Nanobody substitutions against an HPt domain

The chemical problem was to fit a nanobody against a helical surface where hydrophobic side chains lay among polar and charged ones, covering the former without stranding the latter away from water. The target was an HPt domain-containing protein from Alphaproteobacteria, possibly one domain of it.

Target sequence: MISWRCREDSMMLELQDLVQRLEATGRQILETPTQLDLHRDLLQLIHQISVLARAPDLPLFLRSGAKDIETSAVRVARTLEAPASPDLAEIVREMQASLEALRSAIERGRA

Starting nanobody: DVQLVESGGGLVQPGGSLRLSCAASESILGRYYTAWYRQGPGEQRELVAVIWPAGSIDYADSVKGRFTISRDNAKNMVYLLMSNLRPEDTAVYYCNREGEAPWGQGTQVTVSS

Predicted starting complex, target first:
Amino acid sequence: MISWRCREDSMMLELQDLVQRLEATGRQILETPTQLDLHRDLLQLIHQISVLARAPDLPLFLRSGAKDIETSAVRVARTLEAPASPDLAEIVREMQASLEALRSAIERGRA
Amino acid sequence: DVQLVESGGGLVQPGGSLRLSCAASESILGRYYTAWYRQGPGEQRELVAVIWPAGSIDYADSVKGRFTISRDNAKNMVYLLMSNLRPEDTAVYYCNREGEAPWGQGTQVTVSS
């Protein structure tokens, strides 16, 4: 039987899933930046990561990593609102750096 | 592989200030989180401050409001400005990328009258 303490494990799994989905969304933006659903999908992921960035049950270190992802993802979303931005690829790569840093921290057990 | 070298430690009186420096051997600061850790005598190494690739910062509760982490990506430098130092801040301070071995030699900070 799943116990109430599985909520912290559930939050960790949710964080890992969000990181994975944001990584995939970033690649899709680089390939097809005009695809209509990408902006909306990104905004939904930003909302979900912003909740985890403020979750008191998530260790402080992981919350700060999630906040870094939120910051860089918001920049991507704003860039997608502007027509033909020349900086889009660079801004997406900055989000990818935030994502990779947190994923690496989780894998190395430094949470 | 990347090397991170700490400097700037020393002996300081309580209430004093000290600025630690961390020099990275190559351009890594926008790709990885970098953090300051400290280890007092007989203690486990503890996280003091962290800076993430997009610039998000956090601190251990024991140092909030007294320590400031910053970085200069063009110079491959990370800094820790330590203010209002207390005897309990006495430790070897390490700068490290993502908690990965090998760790540097660290820099000793001693706060004593």

All structures and outcomes were computed, not measured, with each change in binding reflecting a structure prediction model's assessment of the interface. Residues were numbered sequentially along each chain, without an antibody scheme. Each design was made from and compared with the current lead, initially the starting nanobody.

1. The first design put phenylalanine in place of Tyr33, a CDR1 residue resting against the target's Phe61 and Ala105. By the model, it was less likely to bind and was dropped. The ring kept Ala105 but lost Phe61, suggesting that the hydroxyl helped it sit properly.

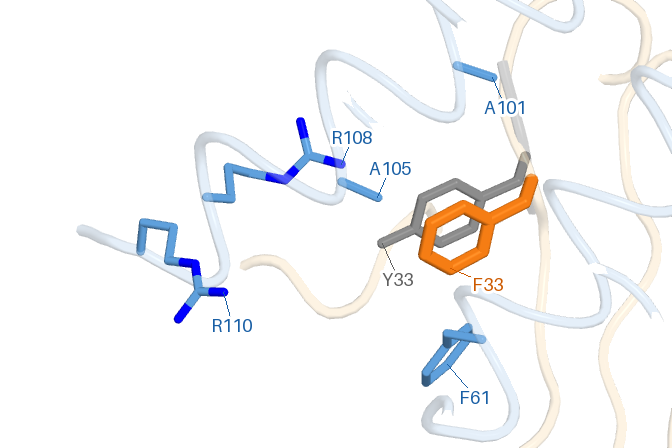
Phenylalanine in place of Tyr33 near target Phe61 and Ala105, with the old side chain gray, the new orange and target residues blue. Dashes in these pictures mark polar contacts in a single prediction; the text counts only contacts that most of the models share.

2. Arginine went in place of CDR3's Glu100, which had formed a salt bridge with target Arg108. The model judged this design more likely to bind, and it became the current lead. Arg100 hydrogen-bonded to target Ser104 and lay against Arg108 despite their like charges. Either the new bond or removal of the acid might have helped.

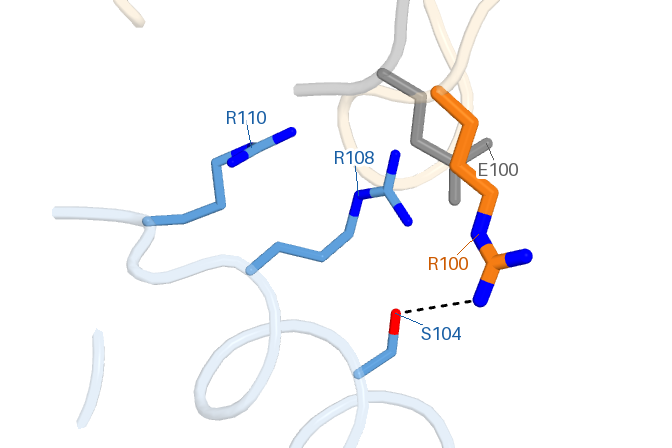
Arginine in place of Glu100, with target Ser104, Arg108 and Arg110.

3. Aspartate was tried in place of that Arg100, the neighbor of target Ser104 and Arg108. Binding became far less likely in the model, so arginine stayed. Both Asp100 and the nanobody's Glu98 formed salt bridges with Arg108, while position 100 lost Ser104. Charge pairing apparently did not repay the cost of drawing acids out of water.

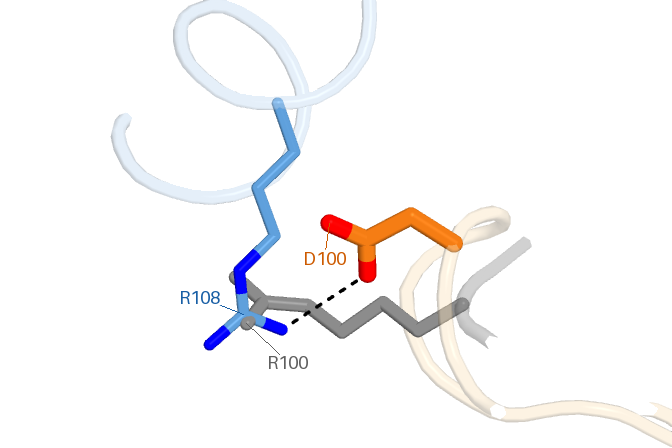
Aspartate in place of Arg100 beside target Arg108, with the old binder overlaid on the new pose.

4. Valine was put in place of Gly99, a CDR3 residue that only grazed target Arg108. This design was far less likely to bind, by the model, and was discarded. Val99 found no lasting contact, and the nanobody's Glu98 lost its hydrogen bond to target Ser104. Branching next to the backbone may have distorted the loop.

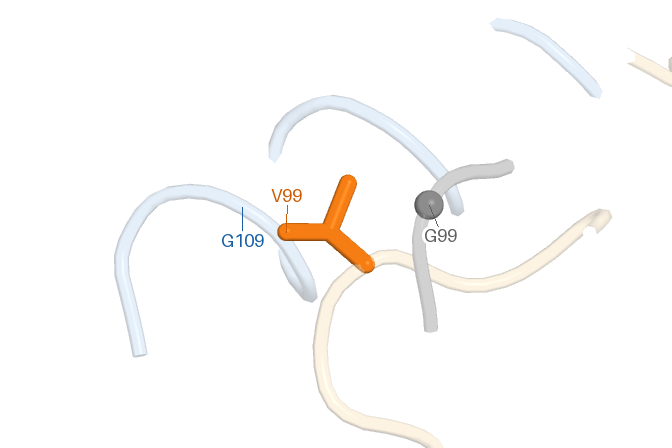
Valine in place of Gly99 near target Gly109, with the old binder overlaid on the new pose.

5. Next came glutamine in place of CDR3's Glu98, which hydrogen-bonded to target Ser104 and, through its backbone, to Arg108. The predicted likelihood of binding rose, making this the current lead. Gln98 kept the Arg108 bond and reached target Ala101, bonding to its backbone, while the nanobody's Tyr33 gained a bond to Arg108. A neutral amide, able to donate hydrogen bonds, probably suited this surface better than a carboxylate.

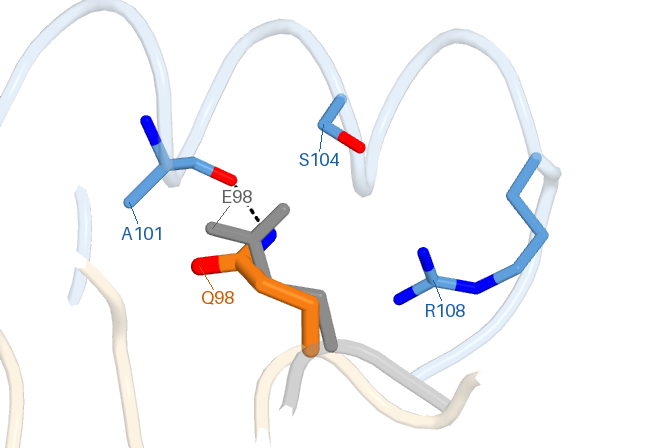
Glutamine in place of Glu98, with target Ala101, Ser104 and Arg108.

6. Lysine was placed at CDR2's Val50, which nestled against target Phe61. The model rated binding far less likely, and valine was retained. Lys50 only brushed the target's Phe61 and Ala111, and the nanobody's Tyr33 and Leu47 both lost Phe61. A long, charged side chain seemed to have broken up the hydrophobic cluster.

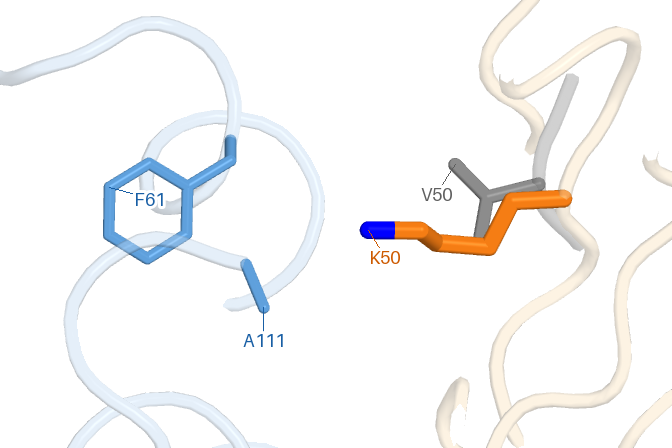
Lysine in place of Val50, with target Phe61 and Ala111.

7. This design carried leucine in place of Arg100, which now simply lay near the like charge of target Arg108. It was about as likely to bind, by the model, and the current lead stood. Leu100 scarcely met Arg108, and the nanobody's Gln98 lost its bond to target Ala101. The earlier gain at position 100 therefore probably owed more to losing the acid than to arginine itself.

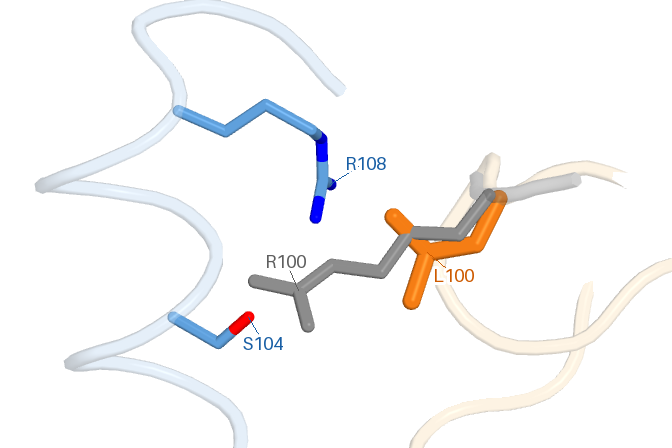
Leucine in place of Arg100, with target Ser104 and Arg108.

8. Isoleucine went in place of Thr34, a CDR1 residue without lasting target contact. The model found the design more likely to bind, and it was carried forward. Ile34 also stayed off the target, but other nanobody contacts shifted. Framework Leu47 reached target Ala111, Gln98 traded Ala101 for Ser104, and the Gly99 backbone bonded to Arg108 as Tyr33 released it. Better internal packing may have repositioned the loops.

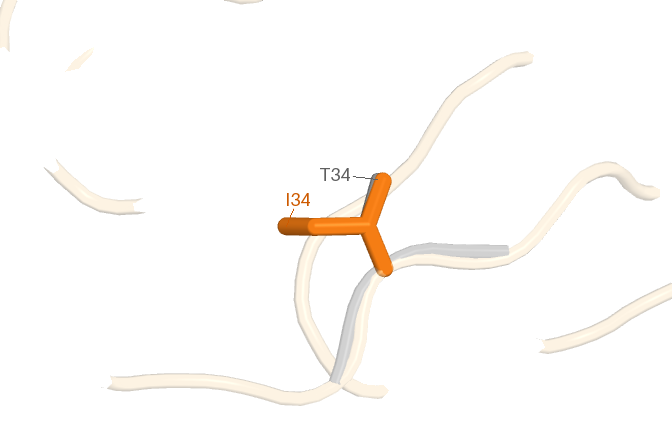
Isoleucine in place of Thr34, with no target residue close enough to draw.

9. Isoleucine was then tried in place of Val50, against target Phe61. Predicted binding became far less likely, and the substitution was abandoned. Ile50 still met Phe61, though the nanobody's Leu47 lost target Ala111. The contacts hardly explained so large a drop, but the cluster may have lacked room for another carbon.

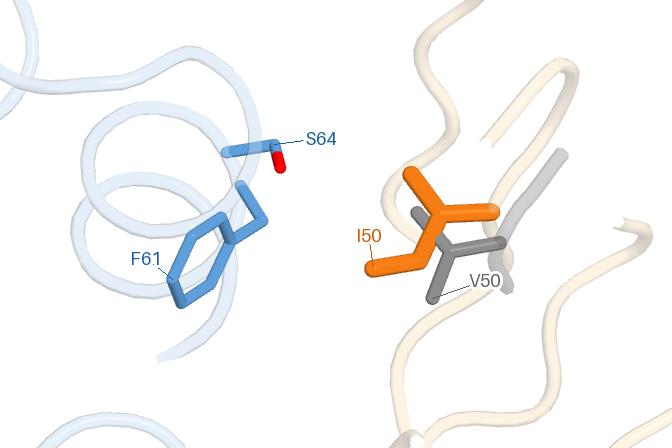
Isoleucine in place of Val50, with target Phe61 and Ser64.

10. Leucine was put in place of Tyr33, which now spanned the target's Phe61, Ala101 and Ala105. By the model, this design was far less likely to bind, so tyrosine remained. Leu33 lost Ala105, and CDR3's hydrogen bonds from Gln98 to target Ser104 and Gly99 to Arg108 disappeared. Tyrosine's full reach and flat shape probably both filled the site and supported CDR3.

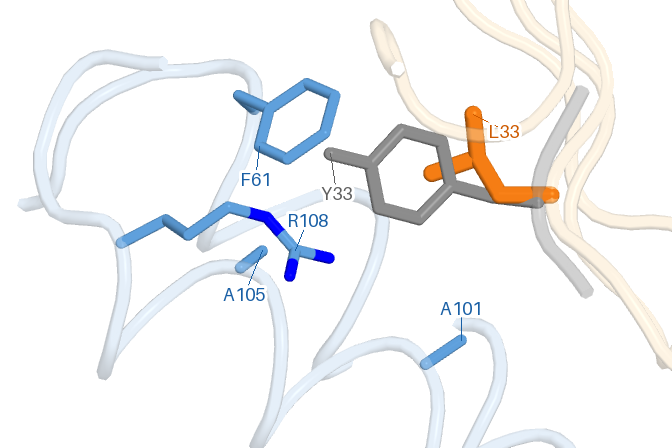
Leucine in place of Tyr33, with target Phe61, Ala101, Ala105 and Arg108.

11. Aspartate went in place of CDR2's Pro53, which sat against the target's Ala97, Ser98 and Ala101. The design was set aside as far less likely to bind in the model. Its placement was too uncertain to read contacts from. Plausibly, the loop had lost rigidity and the charge suited this largely nonpolar patch poorly.

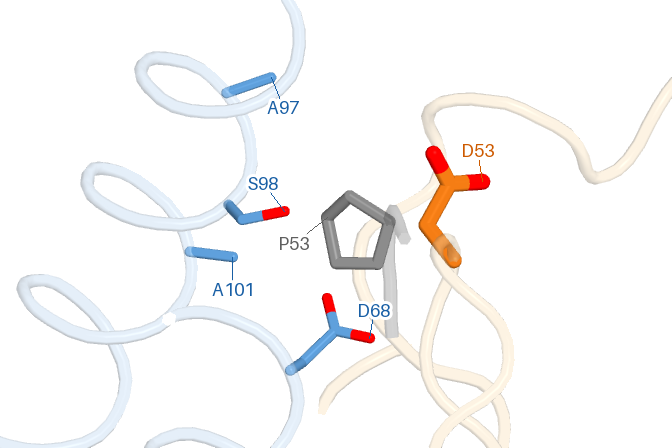
Aspartate in place of Pro53, with target Asp68, Ala97, Ser98 and Ala101.

12. Tyrosine was introduced in place of Gly30, a CDR1 residue at the fringe of target Ala97. The model made binding less likely, and glycine was kept. Tyr30 still only skimmed Ala97, so the contacts offered no explanation.

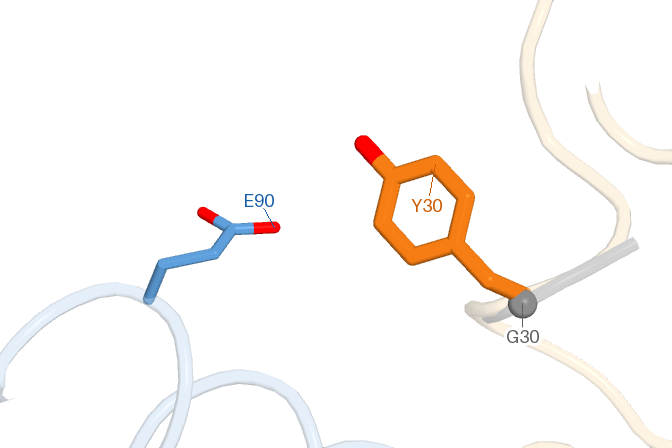
Tyrosine in place of Gly30, near target Glu90.

13. The next design had tryptophan in place of CDR1's Arg31, also in slight contact with target Ala97. It was less likely to bind, by the model, and went no further. Trp31 settled against Ala97 and the nanobody's Trp52 reached target Ala105, while Leu47 lost Ala111. Added contact did not help, perhaps because arginine better suited an exposed edge near target Glu94.

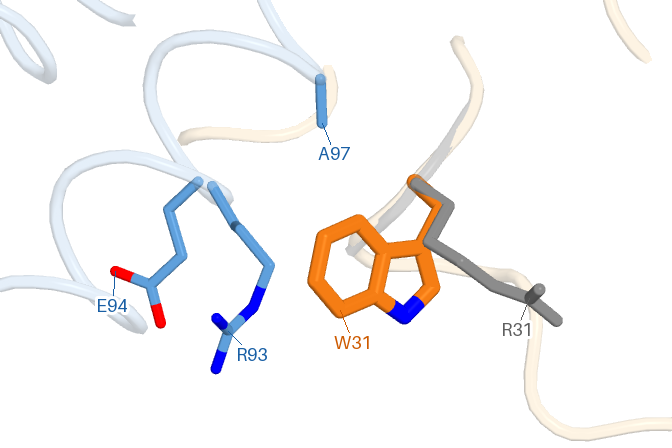
Tryptophan in place of Arg31, with target Arg93, Glu94 and Ala97.

14. Histidine was tried in place of Gly99, whose backbone now bonded to target Arg108. The modelled likelihood of binding was essentially unchanged, and the current lead was kept. His99 lay against the target's Arg108, Arg110 and Ala111 and hydrogen-bonded to Arg110, but the nanobody's Tyr33 lost both target alanines. Gains and losses may have cancelled. Since histidine was tolerated, valine's problem had probably been shape rather than size.

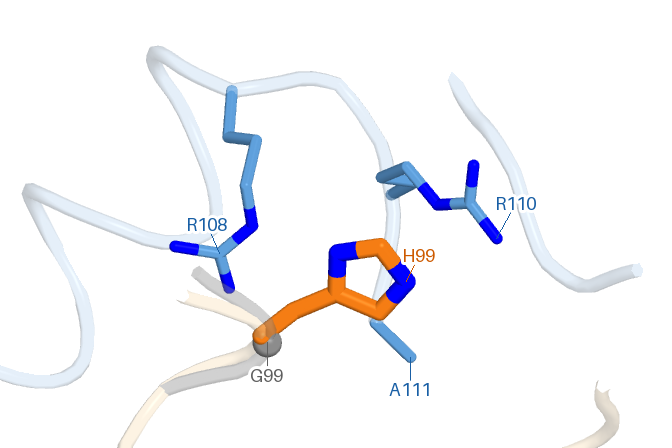
Histidine in place of Gly99, with target Arg108, Arg110 and Ala111.

15. Asparagine went in place of CDR2's Trp52, which contacted the target's Phe61, Ser64, Gly65, Asp68, Ala101 and Leu102 and hydrogen-bonded to Ser64. Binding was far less likely, by the model, and tryptophan stayed. No reliable binding arrangement emerged. A small amide presumably could not fill the space the indole had occupied between the helices.

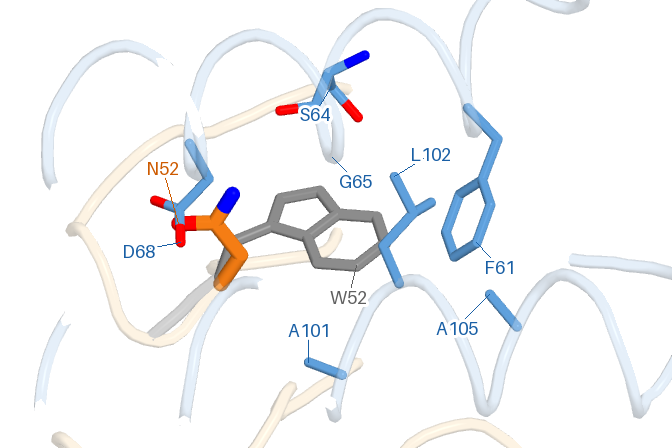
Asparagine in place of Trp52, overlaid on the earlier design's pose, with target Phe61, Ser64, Gly65, Asp68, Ala101 and Leu102.

16. Threonine was put in place of CDR2's Ser56, which hydrogen-bonded to both the side chain and backbone of target Asp68. The model considered this design less likely to bind, and it was dropped. Thr56 added contact with the target's Ser64 and Lys67 but lost the bond to Asp68's backbone. The extra methyl may have turned the hydroxyl out of position.

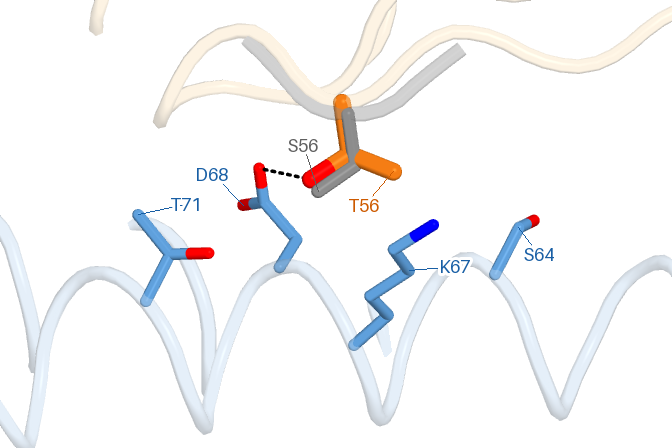
Threonine in place of Ser56, with target Ser64, Lys67, Asp68 and Thr71.

17. Proline went in place of CDR2's Gly55, whose backbone bonded to target Asp68. The chance of binding fell sharply in the model, so glycine remained. Pro55 hardly reached Asp68, although the nanobody's Ala54 gained a backbone bond to target Arg75. Proline has no amide hydrogen to donate and probably also reshaped the turn.

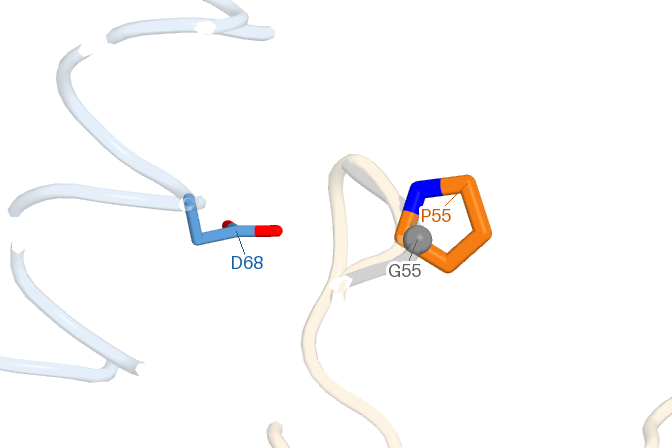
Proline in place of Gly55, with target Asp68.

18. Glycine was tried in place of Ser56, which engaged target Asp68 through both hydroxyl and backbone. By the model, the design was far less likely to bind, and serine was retained. Gly56 kept only its backbone bond, and the nanobody's Tyr33 lost target Ala101 and Ala105. The hydroxyl appeared to help anchor the loop.

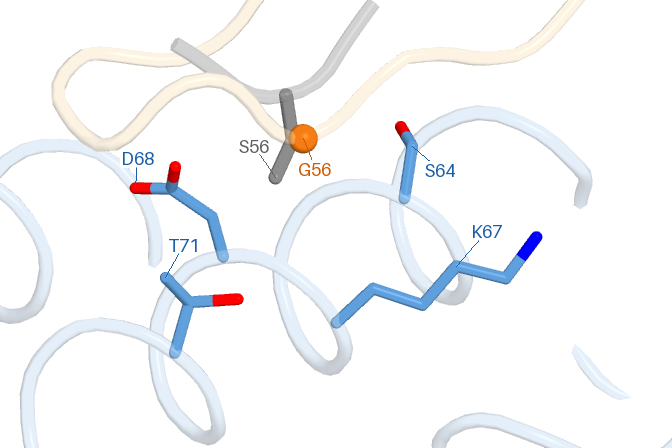
Glycine in place of Ser56, with target Ser64, Lys67, Asp68 and Thr71.

The best design overall was design 8, carrying isoleucine in place of Thr34, glutamine in place of Glu98 and arginine in place of Glu100. The model placed it confidently and judged it far more likely to bind than the starting nanobody.

Final nanobody: DVQLVESGGGLVQPGGSLRLSCAASESILGRYYIAWYRQGPGEQRELVAVIWPAGSIDYADSVKGRFTISRDNAKNMVYLLMSNLRPEDTAVYYCNRQGRAPWGQGTQVTVSS

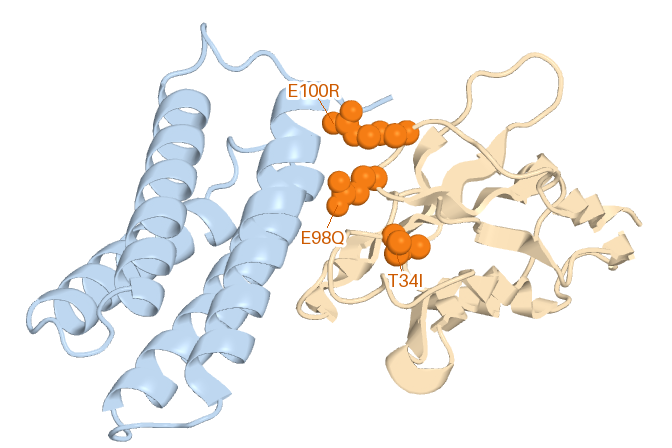
The final complex, with the target pale blue, the nanobody pale orange and side chains that differ from the start as orange spheres.

The predictions favored a closely fitted hydrophobic center. On the nanobody, that meant tryptophan at 52 between the helices, tyrosine at 33 and compact valine at 50 joining Leu47 around target Phe61, and proline at 53 against target Ala97 and Ala101. Target Asp68 was best served by the backbone of nanobody residues 54 to 56, with glycine at 55 and serine's small hydroxyl at 56. Near target Ser104 and Arg108, the model preferred a neutral amide at nanobody position 98, glycine or histidine at 99, and a nonacidic residue at 100, supported by isoleucine at 34 away from the interface. It disfavored acids in CDR3 even when they formed salt bridges, charge or extra bulk at 50, valine at 99, proline at 55, and aromatic additions at 30 and 31.